Client: Which surface of the target does the binder cover?

Consultant: A helical face and the strand beside it, near the N-terminus of an archaeal type II toxin of the RelE/ParE family. The binder is a nanobody. All structures and outcomes here are model predictions, untested by experiment.

Client: The target sequence is: MIFPIDLLRAARKELNKLDRKNAENILNHLAEIKLDPFRPRPGMNIDKVEGNRKPPAYRLRIGRLRIEYLVIEDEGKIVVFRIFMKKRSSDCR

The starting nanobody is: QVQLVESGGGLVQAGGSLRLSCAASGSVGNIAQMGWYRQAPGKQRELVAAILSTGSIHYADSVKGRFTLSRDNAKNTVYLQMNSLKPEDTAVYYCNVFRIDEYWGQGTQVTVSS

Computed backbone of the complex, before any changes:
């Protein structure tokens, strides 16, 4: 069953800051998330975000880009709540 | 602001064929996914077939081998060729487009008589 995507305002703002090619790449990956938001597979590097969150959060990794989302099965939707660039190790000194 | 124009539904006998089309217009610069869902009376809307901008195509198990989704990128149009139709395929078929937001067609009735 494929759930529609709801991009929250903060995630939408981050998407709009990216150049066209990166934004299109993220949207193409989100289209793949709709097919199966849970299972990691070639080209779809999905992790379950650690913690006691209900419902659990998931993270899609695209290079340094991170897309975090919830799957809300009761409402039949996927909510993307955060898009960000992972810090380089040099940024953590 | 994507507009969807669906066509091709109707009444057909079991074992017959229909071809649905869905043309997207308006703000169509980056469509990540196009496809078809269907909803029979009293049932939840279910995926039938979807094509991603990458060219990947996905089908529901119930239609694999009988239905073929294809795309004309120049026209932002997808086609659903439905062969070997069964009464169980009777439903309203909805075109769907994902471009940042989800867009839905008005639906077209497909009725397969025995």
């Amino acid at each position: 069953m494929i759930f529609p995507i709801d991009l929250l305002r903060a995630a939408r703002k981050e998407l709009n800051k990216l150049d066209r090619k990166n934004a299109e790449n993220i949207l193409n990956h989100l289209a793949e998330i709709k097919l199966d938001p849970f299972r990691p597979r070639p080209g779809m590097n999905i992790d379950k975000v650690e913690g006691n969150r209900k419902p659990p959060a998931y993270r899609l990794r695209i290079g340094r880009l991170r897309i975090e989302y919830l799957v809300i099965e009761d409402e039949g939707k996927i909510v993307v709540f955060r898009i960000f660039m992972k810090k380089r190790s040099s940024d953590c000194r | 602001q994507v507009q969807l124009v669906e066509s091709g539904g109707g009444l057909v006998q079991a074992g017959g064929s229909l071809r649905l089309s869905c043309a997207a217009s308006g703000s169509v610069g980056n469509i990540a996914q196009m496809g078809w869902y269907r909803q029979a009376p009293g049932k939840q809307r279910e995926l039938v077939a979807a094509i991603l901008s990458t060219g990947s195509i996905h089908y529901a198990d119930s239609v694999k081998g009988r239905f073929t989704l294809s795309r004309d990128n120049a026209k932002n149009t997808v086609y659903l060729q439905m062969n070997s139709l069964k009464p169980e395929d009777t439903a309203v078929y909805y075109c769907n487009v994902f471009r940042i937001d989800e867009y839905w067609g008005q639906g077209t009735q497909v009725t397969v008589s025995s």

Consultant: Numbering is sequential along each chain, with no antibody scheme. The binder's CDR1 and CDR2 lie along the target helix spanning Glu24 to Leu35. CDR3 reaches that helix, the strand at Ile5 and Arg12, while the framework rests against target Ile2.

Client: In CDR3, binder Ile100 packs against target Leu27. Any binding benefit from I100R?

Consultant: Yes, a predicted benefit, making this the best design so far. Arginine keeps Leu27, reaches target Leu15 and hydrogen-bonds to target Asn16, while binder Phe98 also meets Leu27. Its long stem probably serves as a hydrophobic contact while its tip finds a polar partner.

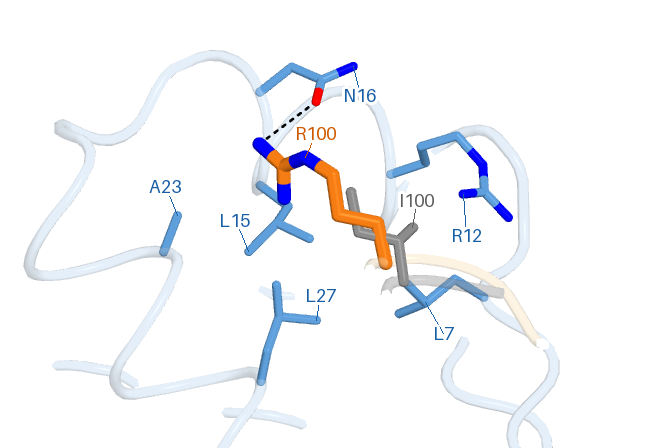
I100R near target Leu15, Asn16 and Leu27, with the old side chain gray, the new one orange and target residues blue. These views use one predicted model apiece and draw its polar contacts as dashes; the text counts only contacts that most of the models share.

Client: Binder His58 in CDR2 touches target Leu35, and Arg100 has those three partners. Does H58Y+R100L bring about stronger binding than the best design so far?

Consultant: No, predicted binding weakens greatly. Tyr58 still touches Leu35, and Leu100 keeps both target leucines but loses Asn16. That lost hydrogen bond or the bulkier ring at 58 could be responsible; this design cannot separate them.

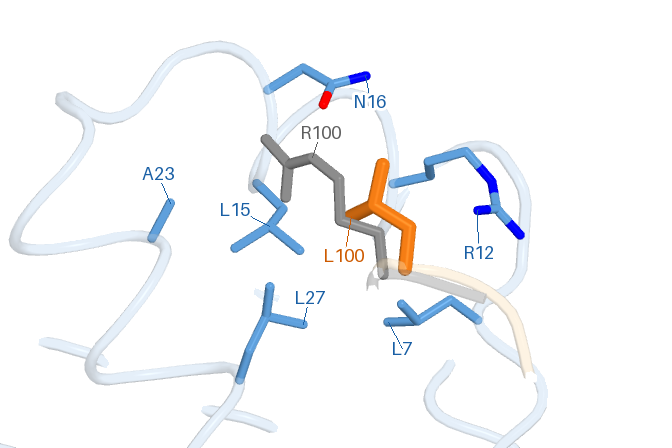
R100L beside target Leu15, Asn16 and Leu27.

Client: Binder Glu102 in CDR3 lies against target Pro4, hydrogen-bonds to the Ile5 backbone and forms a salt bridge with Lys34. Would E102I leave the binder binding any differently?

Consultant: Yes, far more weakly in the prediction, and no reliable bound arrangement emerges. Isoleucine cannot pair with lysine's positive charge, so an anchor is probably lost.

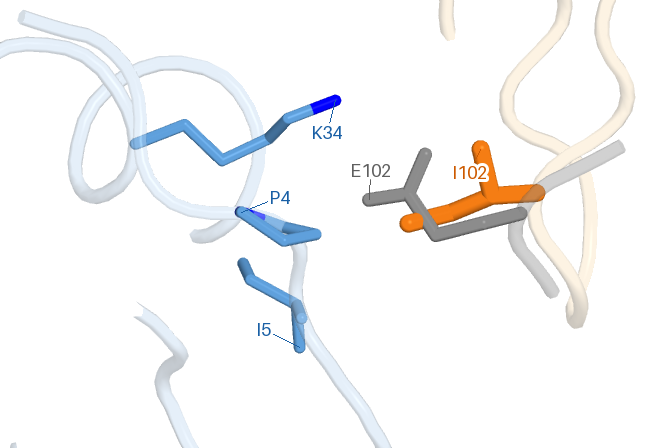
E102I with target Pro4, Ile5 and Lys34.

Client: Binder Phe98, also in CDR3, nestles among target Ile5, Leu27, Leu30 and Ala31. How does F98Y look for binding?

Consultant: Poor; predicted binding deteriorates sharply, and the binder cannot be placed with confidence. Tyrosine adds only a hydroxyl, but this hydrophobic patch probably offers it neither room nor a hydrogen-bonding partner.

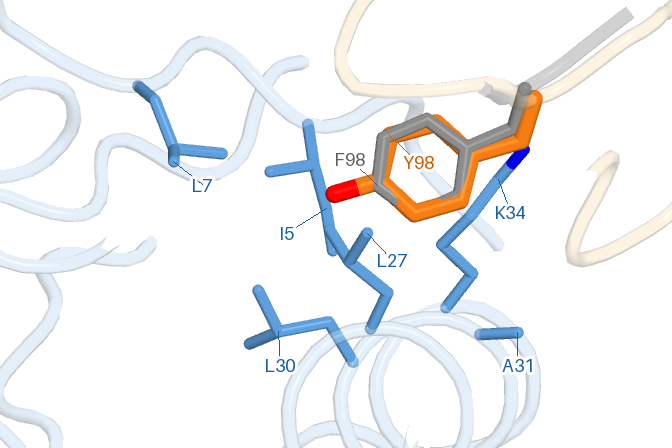
F98Y among target Ile5, Leu27, Leu30 and Ala31.

Client: Binder Arg99 has no consistent target contact, while Glu102 holds Pro4, Ile5 and Lys34. Does R99K+E102D leave binding unchanged?

Consultant: No, predicted binding goes down. Lys99 finds no steady partner either, and Asp102 keeps all three, so the contacts don't explain the loss. The shorter acid may meet them with poorer geometry, though the replacement at 99 could also matter.

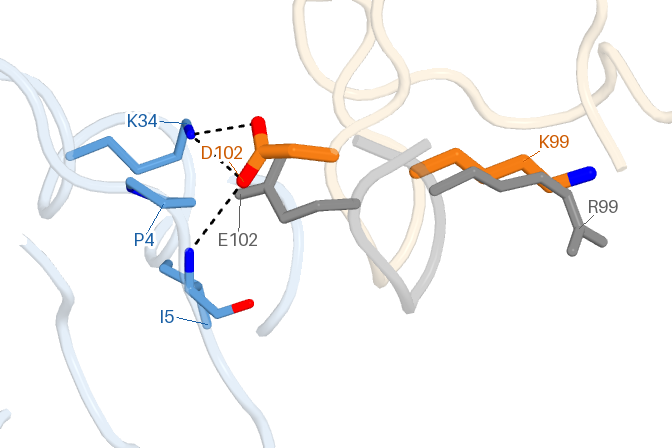
R99K+E102D, with target Pro4, Ile5 and Lys34 drawn.

Client: In CDR1, binder Asn30 touches and hydrogen-bonds to target Glu24, and Glu102 still pairs with Lys34. Is N30L+E102I worse at binding than the best design so far?

Consultant: Yes, it is predicted to be much worse, with no trustworthy placement on the target. Both positions lose polar side chains. E102I alone already does comparable damage, so we learn little about leucine at 30.

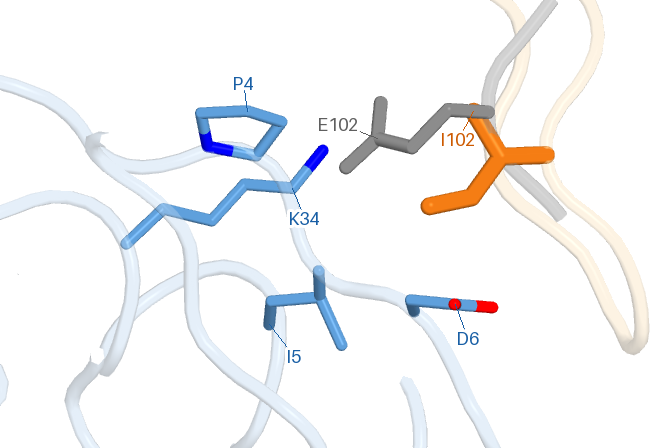
E102I beside target Pro4, Ile5, Asp6 and Lys34.

Client: Again take binder Asn30, against target Glu24, along with Ser56 in CDR2, which has no regular partner. Any binding benefit from N30S+S56T?

Consultant: No predicted benefit, no harm. Ser30 keeps the contact and hydrogen bond with Glu24, and Thr56 stays largely clear of the target. A small polar side chain seems able to do asparagine's job here. The design is not carried forward.

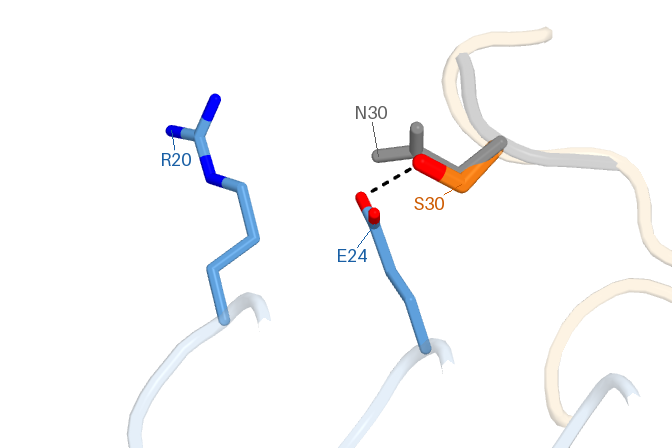
N30S near target Arg20 and Glu24.

Client: Back to binder Phe98, on target Ile5, Leu27, Leu30 and Ala31. Does F98M bring about stronger binding?

Consultant: No, modelled binding weakens. Methionine keeps three of those partners but misses Leu27, and new hydrogen bonds from binder Gln33 and Asn96 to target Lys34 don't compensate. Taken with the tyrosine result, this suggests the patch prefers a broad, wholly nonpolar ring.

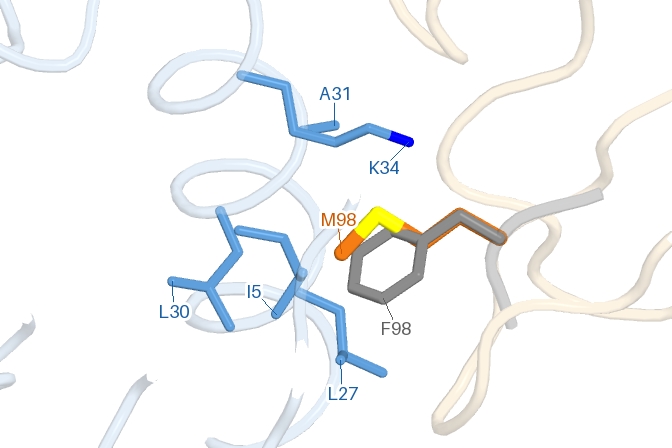
F98M among target Ile5, Leu27, Leu30 and Ala31.

Client: Binder Leu52 in CDR2 rests on target Ala31 and Glu32. Would L52F leave the binder binding any differently?

Consultant: Yes, it is expected to bind more strongly, and this becomes the best design so far. Phe52 keeps both partners and extends to target Leu35, while binder Gln33 hydrogen-bonds to target Lys34. Alanine's tiny side chain likely leaves space for the larger ring to cover more of the helix.

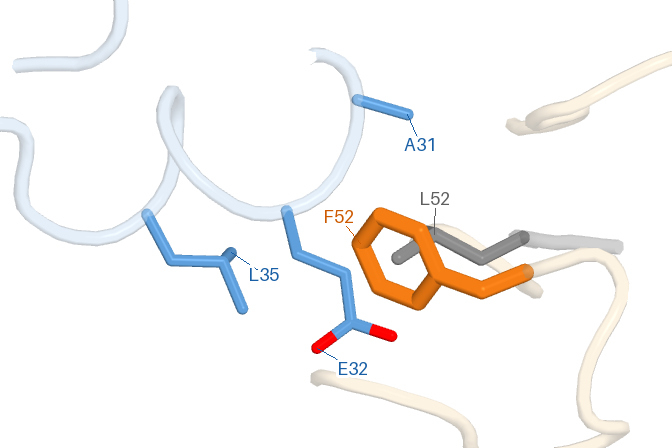
L52F against target Ala31, Glu32 and Leu35.

Client: Binder Ser56 now just grazes target Glu32. How does S56G look for binding?

Consultant: Unremarkable, with predicted binding unchanged, so serine stays. Gly56 has no lasting contact, although binder Thr54 picks up a hydrogen bond to Glu32. Position 56 appears too peripheral for its side chain to matter much.

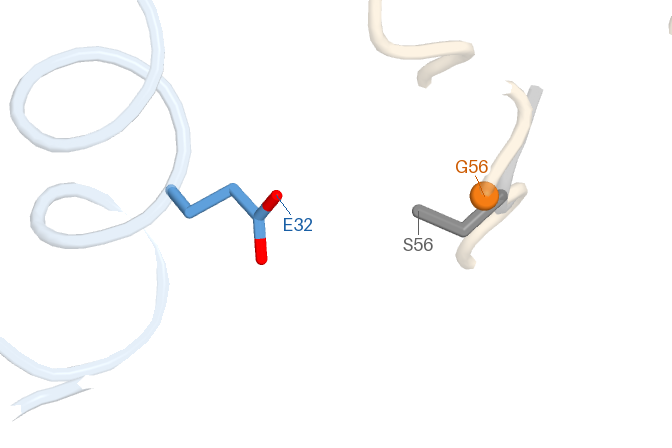
S56G near target Glu32.

Client: Binder Ala32 in CDR1 only brushes target Leu27, Asn28 and Ala31. Does A32N leave binding unchanged?

Consultant: Yes, essentially unchanged in the prediction, so it is not kept. Asn32 packs against Leu27 and hydrogen-bonds to target Glu24 and Asn28. Binder Arg99 gains a salt bridge to Glu24, while binder Asn30 stops packing there. The new polar bonds may merely repay the cost of displacing water.

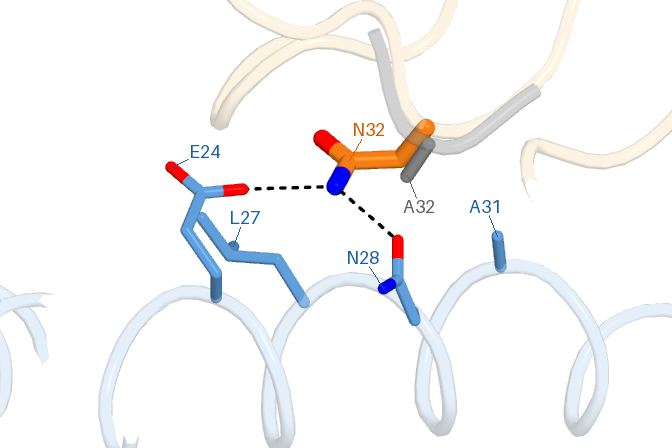
A32N among target Glu24, Leu27, Asn28 and Ala31.

Client: Binder Thr54 in CDR2 skims target Glu32, and Asn96 in CDR3 skims target Lys34. Is T54S+N96Q worse at binding than the best design so far?

Consultant: No, it is predicted to be better, and it takes over as the best design so far. Ser54 and Gln96 touch those same partners just as lightly, and binder Gln44 loses contact with target Met1. The contacts don't account for the gain, and neither replacement can be credited alone.

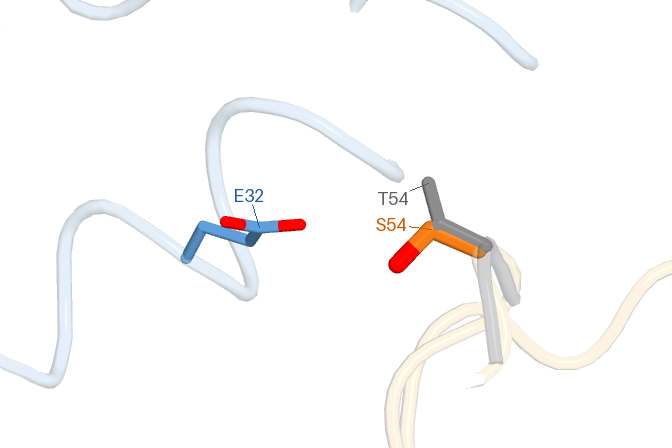
T54S beside target Glu32.

Client: Binder Glu102 still engages target Pro4, Ile5 and Lys34. Any binding benefit from E102R?

Consultant: None. It's a severe predicted liability, leaving the binder's position uncertain. Reversing the charge removes the salt bridge and would put a positive group beside Lys34, where repulsion is likely.

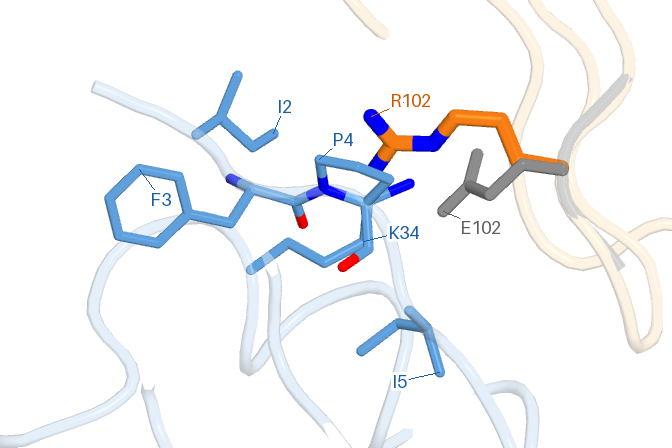
E102R, superimposed on the earlier design's pose, near target Pro4, Ile5 and Lys34.

Client: Binder Ala32 now packs against target Leu27, Gln33 hydrogen-bonds to Lys34, and Gln96 grazes that lysine. Arg100 contacts target Leu15, Asn16 and Leu27. Does A32P+Q33M+Q96H+R100G bring about stronger binding?

Consultant: Yes, stronger binding is predicted, and this is now the best design so far. Pro32 lies against target Leu27 and Asn28, and Met33 against Lys34. His96 has no steady partner, and Gly100 only brushes target Leu7, Arg12 and Leu27. Binder Asn30 and Ser54 gain hydrogen bonds to target Asn28 and Glu32, respectively, and binder Phe98 trades Leu27 for Lys34.

Proline may stiffen CDR1 and glycine may let CDR3 settle differently, but no replacement is isolated. Arginine's contacts at 100 are evidently dispensable in this setting.

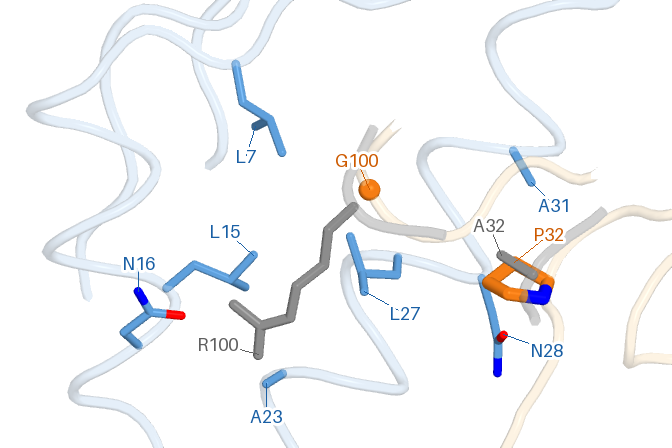
A32P and R100G, with target Leu7, Leu15, Asn16, Leu27 and Asn28 among the residues drawn.

Client: In this new setting, binder Glu102 keeps its hold on target Pro4, Ile5 and Lys34. Would E102I leave the binder binding any differently?

Consultant: Yes, much more weakly, as modelled. Ile102 makes only faint contact with Ile5, and the salt bridge and hydrogen bond are gone. The gains elsewhere apparently cannot stand in for this anchor.

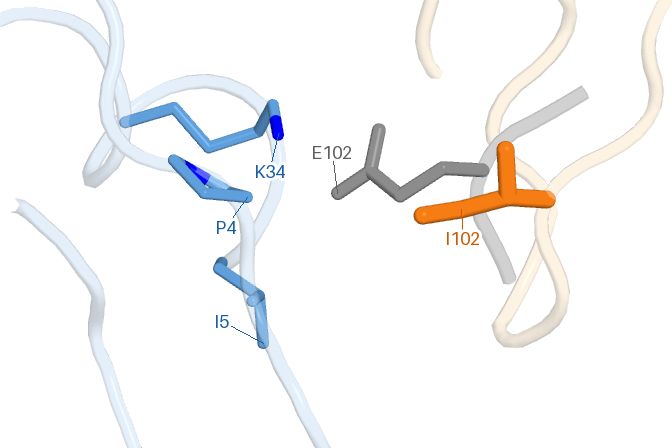
E102I next to target Pro4, Ile5 and Lys34.

Client: Its neighbor, binder Asp101, forms a salt bridge with target Arg12. How does D101N look for binding?

Consultant: Unremarkable; predicted binding holds level, and aspartate stays. Asn101 hydrogen-bonds to Arg12, as does the backbone of binder Gly100, while binder Ser54 loses its bond to target Glu32. Neutral hydrogen bonds seem to serve this arginine about as well as a charge pair.

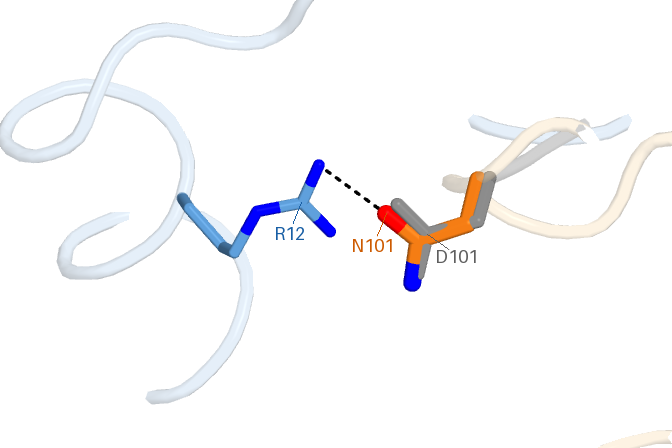
D101N beside target Arg12.

Client: Binder Pro32 sits against target Leu27 and Asn28, and Met33 against Lys34. Does P32K+M33D leave binding unchanged?

Consultant: No, predicted binding goes down steeply. Lys32 finds no stable contact, and Asp33 touches target Ala31 rather than pairing with Lys34. Binder Asn30 also loses its hydrogen bond to Asn28. Charges probably suit this partly hydrophobic face poorly, though either replacement could bear most of the blame.

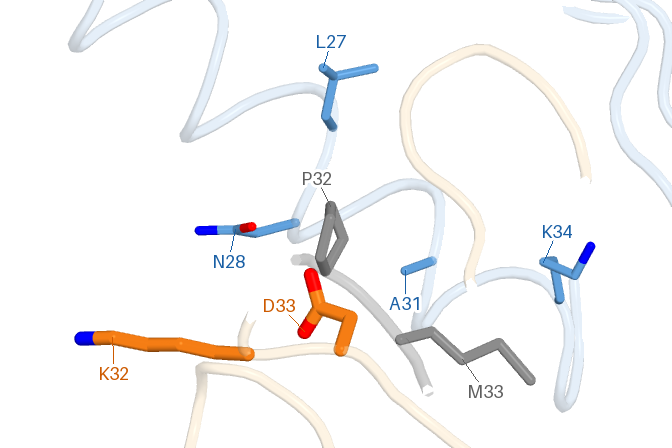
P32K+M33D near target Leu27, Asn28, Ala31 and Lys34.

Client: Which design comes out best overall?

Consultant: The one carrying A32P+Q33M+L52F+T54S+N96H+I100G relative to the start. It is predicted to bind far better than the starting nanobody, with a confidently modelled interface.

Its sequence is: QVQLVESGGGLVQAGGSLRLSCAASGSVGNIPMMGWYRQAPGKQRELVAAIFSSGSIHYADSVKGRFTLSRDNAKNTVYLQMNSLKPEDTAVYYCHVFRGDEYWGQGTQVTVSS

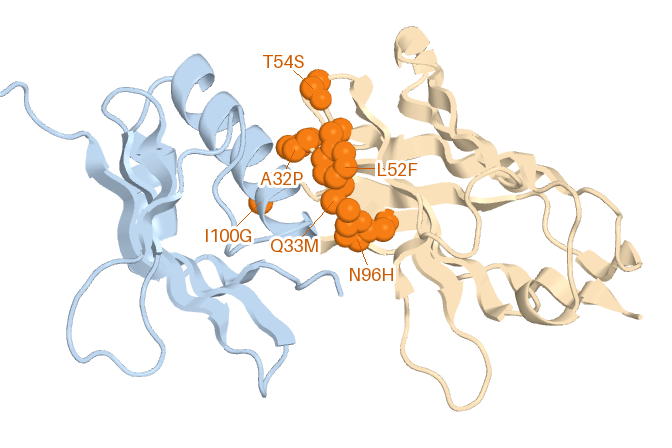
The final complex, with the target pale blue, the binder pale orange and side chains that differ from the start as orange spheres.

Client: What does this target want from a binder?

Consultant: The predictions favor two CDR3 anchors: phenylalanine at 98, on the hydrophobic patch of target Ile5, Leu30 and Ala31, and glutamate at 102, bridging the Ile5 backbone and Lys34. In CDR2, they favor phenylalanine over leucine at 52, reaching across to target Leu35.

Around that core, the predictions accept small polar residues at binder 30, 53 and 54, facing target Glu24, Asn28 and Glu32, and either aspartate or asparagine at 101 for target Arg12. Position 56 tolerates the small residues tried. Arginine beats isoleucine at 100, but glycine also works alongside Pro32, Met33 and His96, a set supported only as a group.

They disfavor tyrosine or methionine at 98 and, above all, a hydrophobic or positive side chain at 102. Even aspartate there is suspect, having fared worse alongside Lys99. The pairs Lys32 with Asp33 and Tyr58 with Leu100 are also best avoided.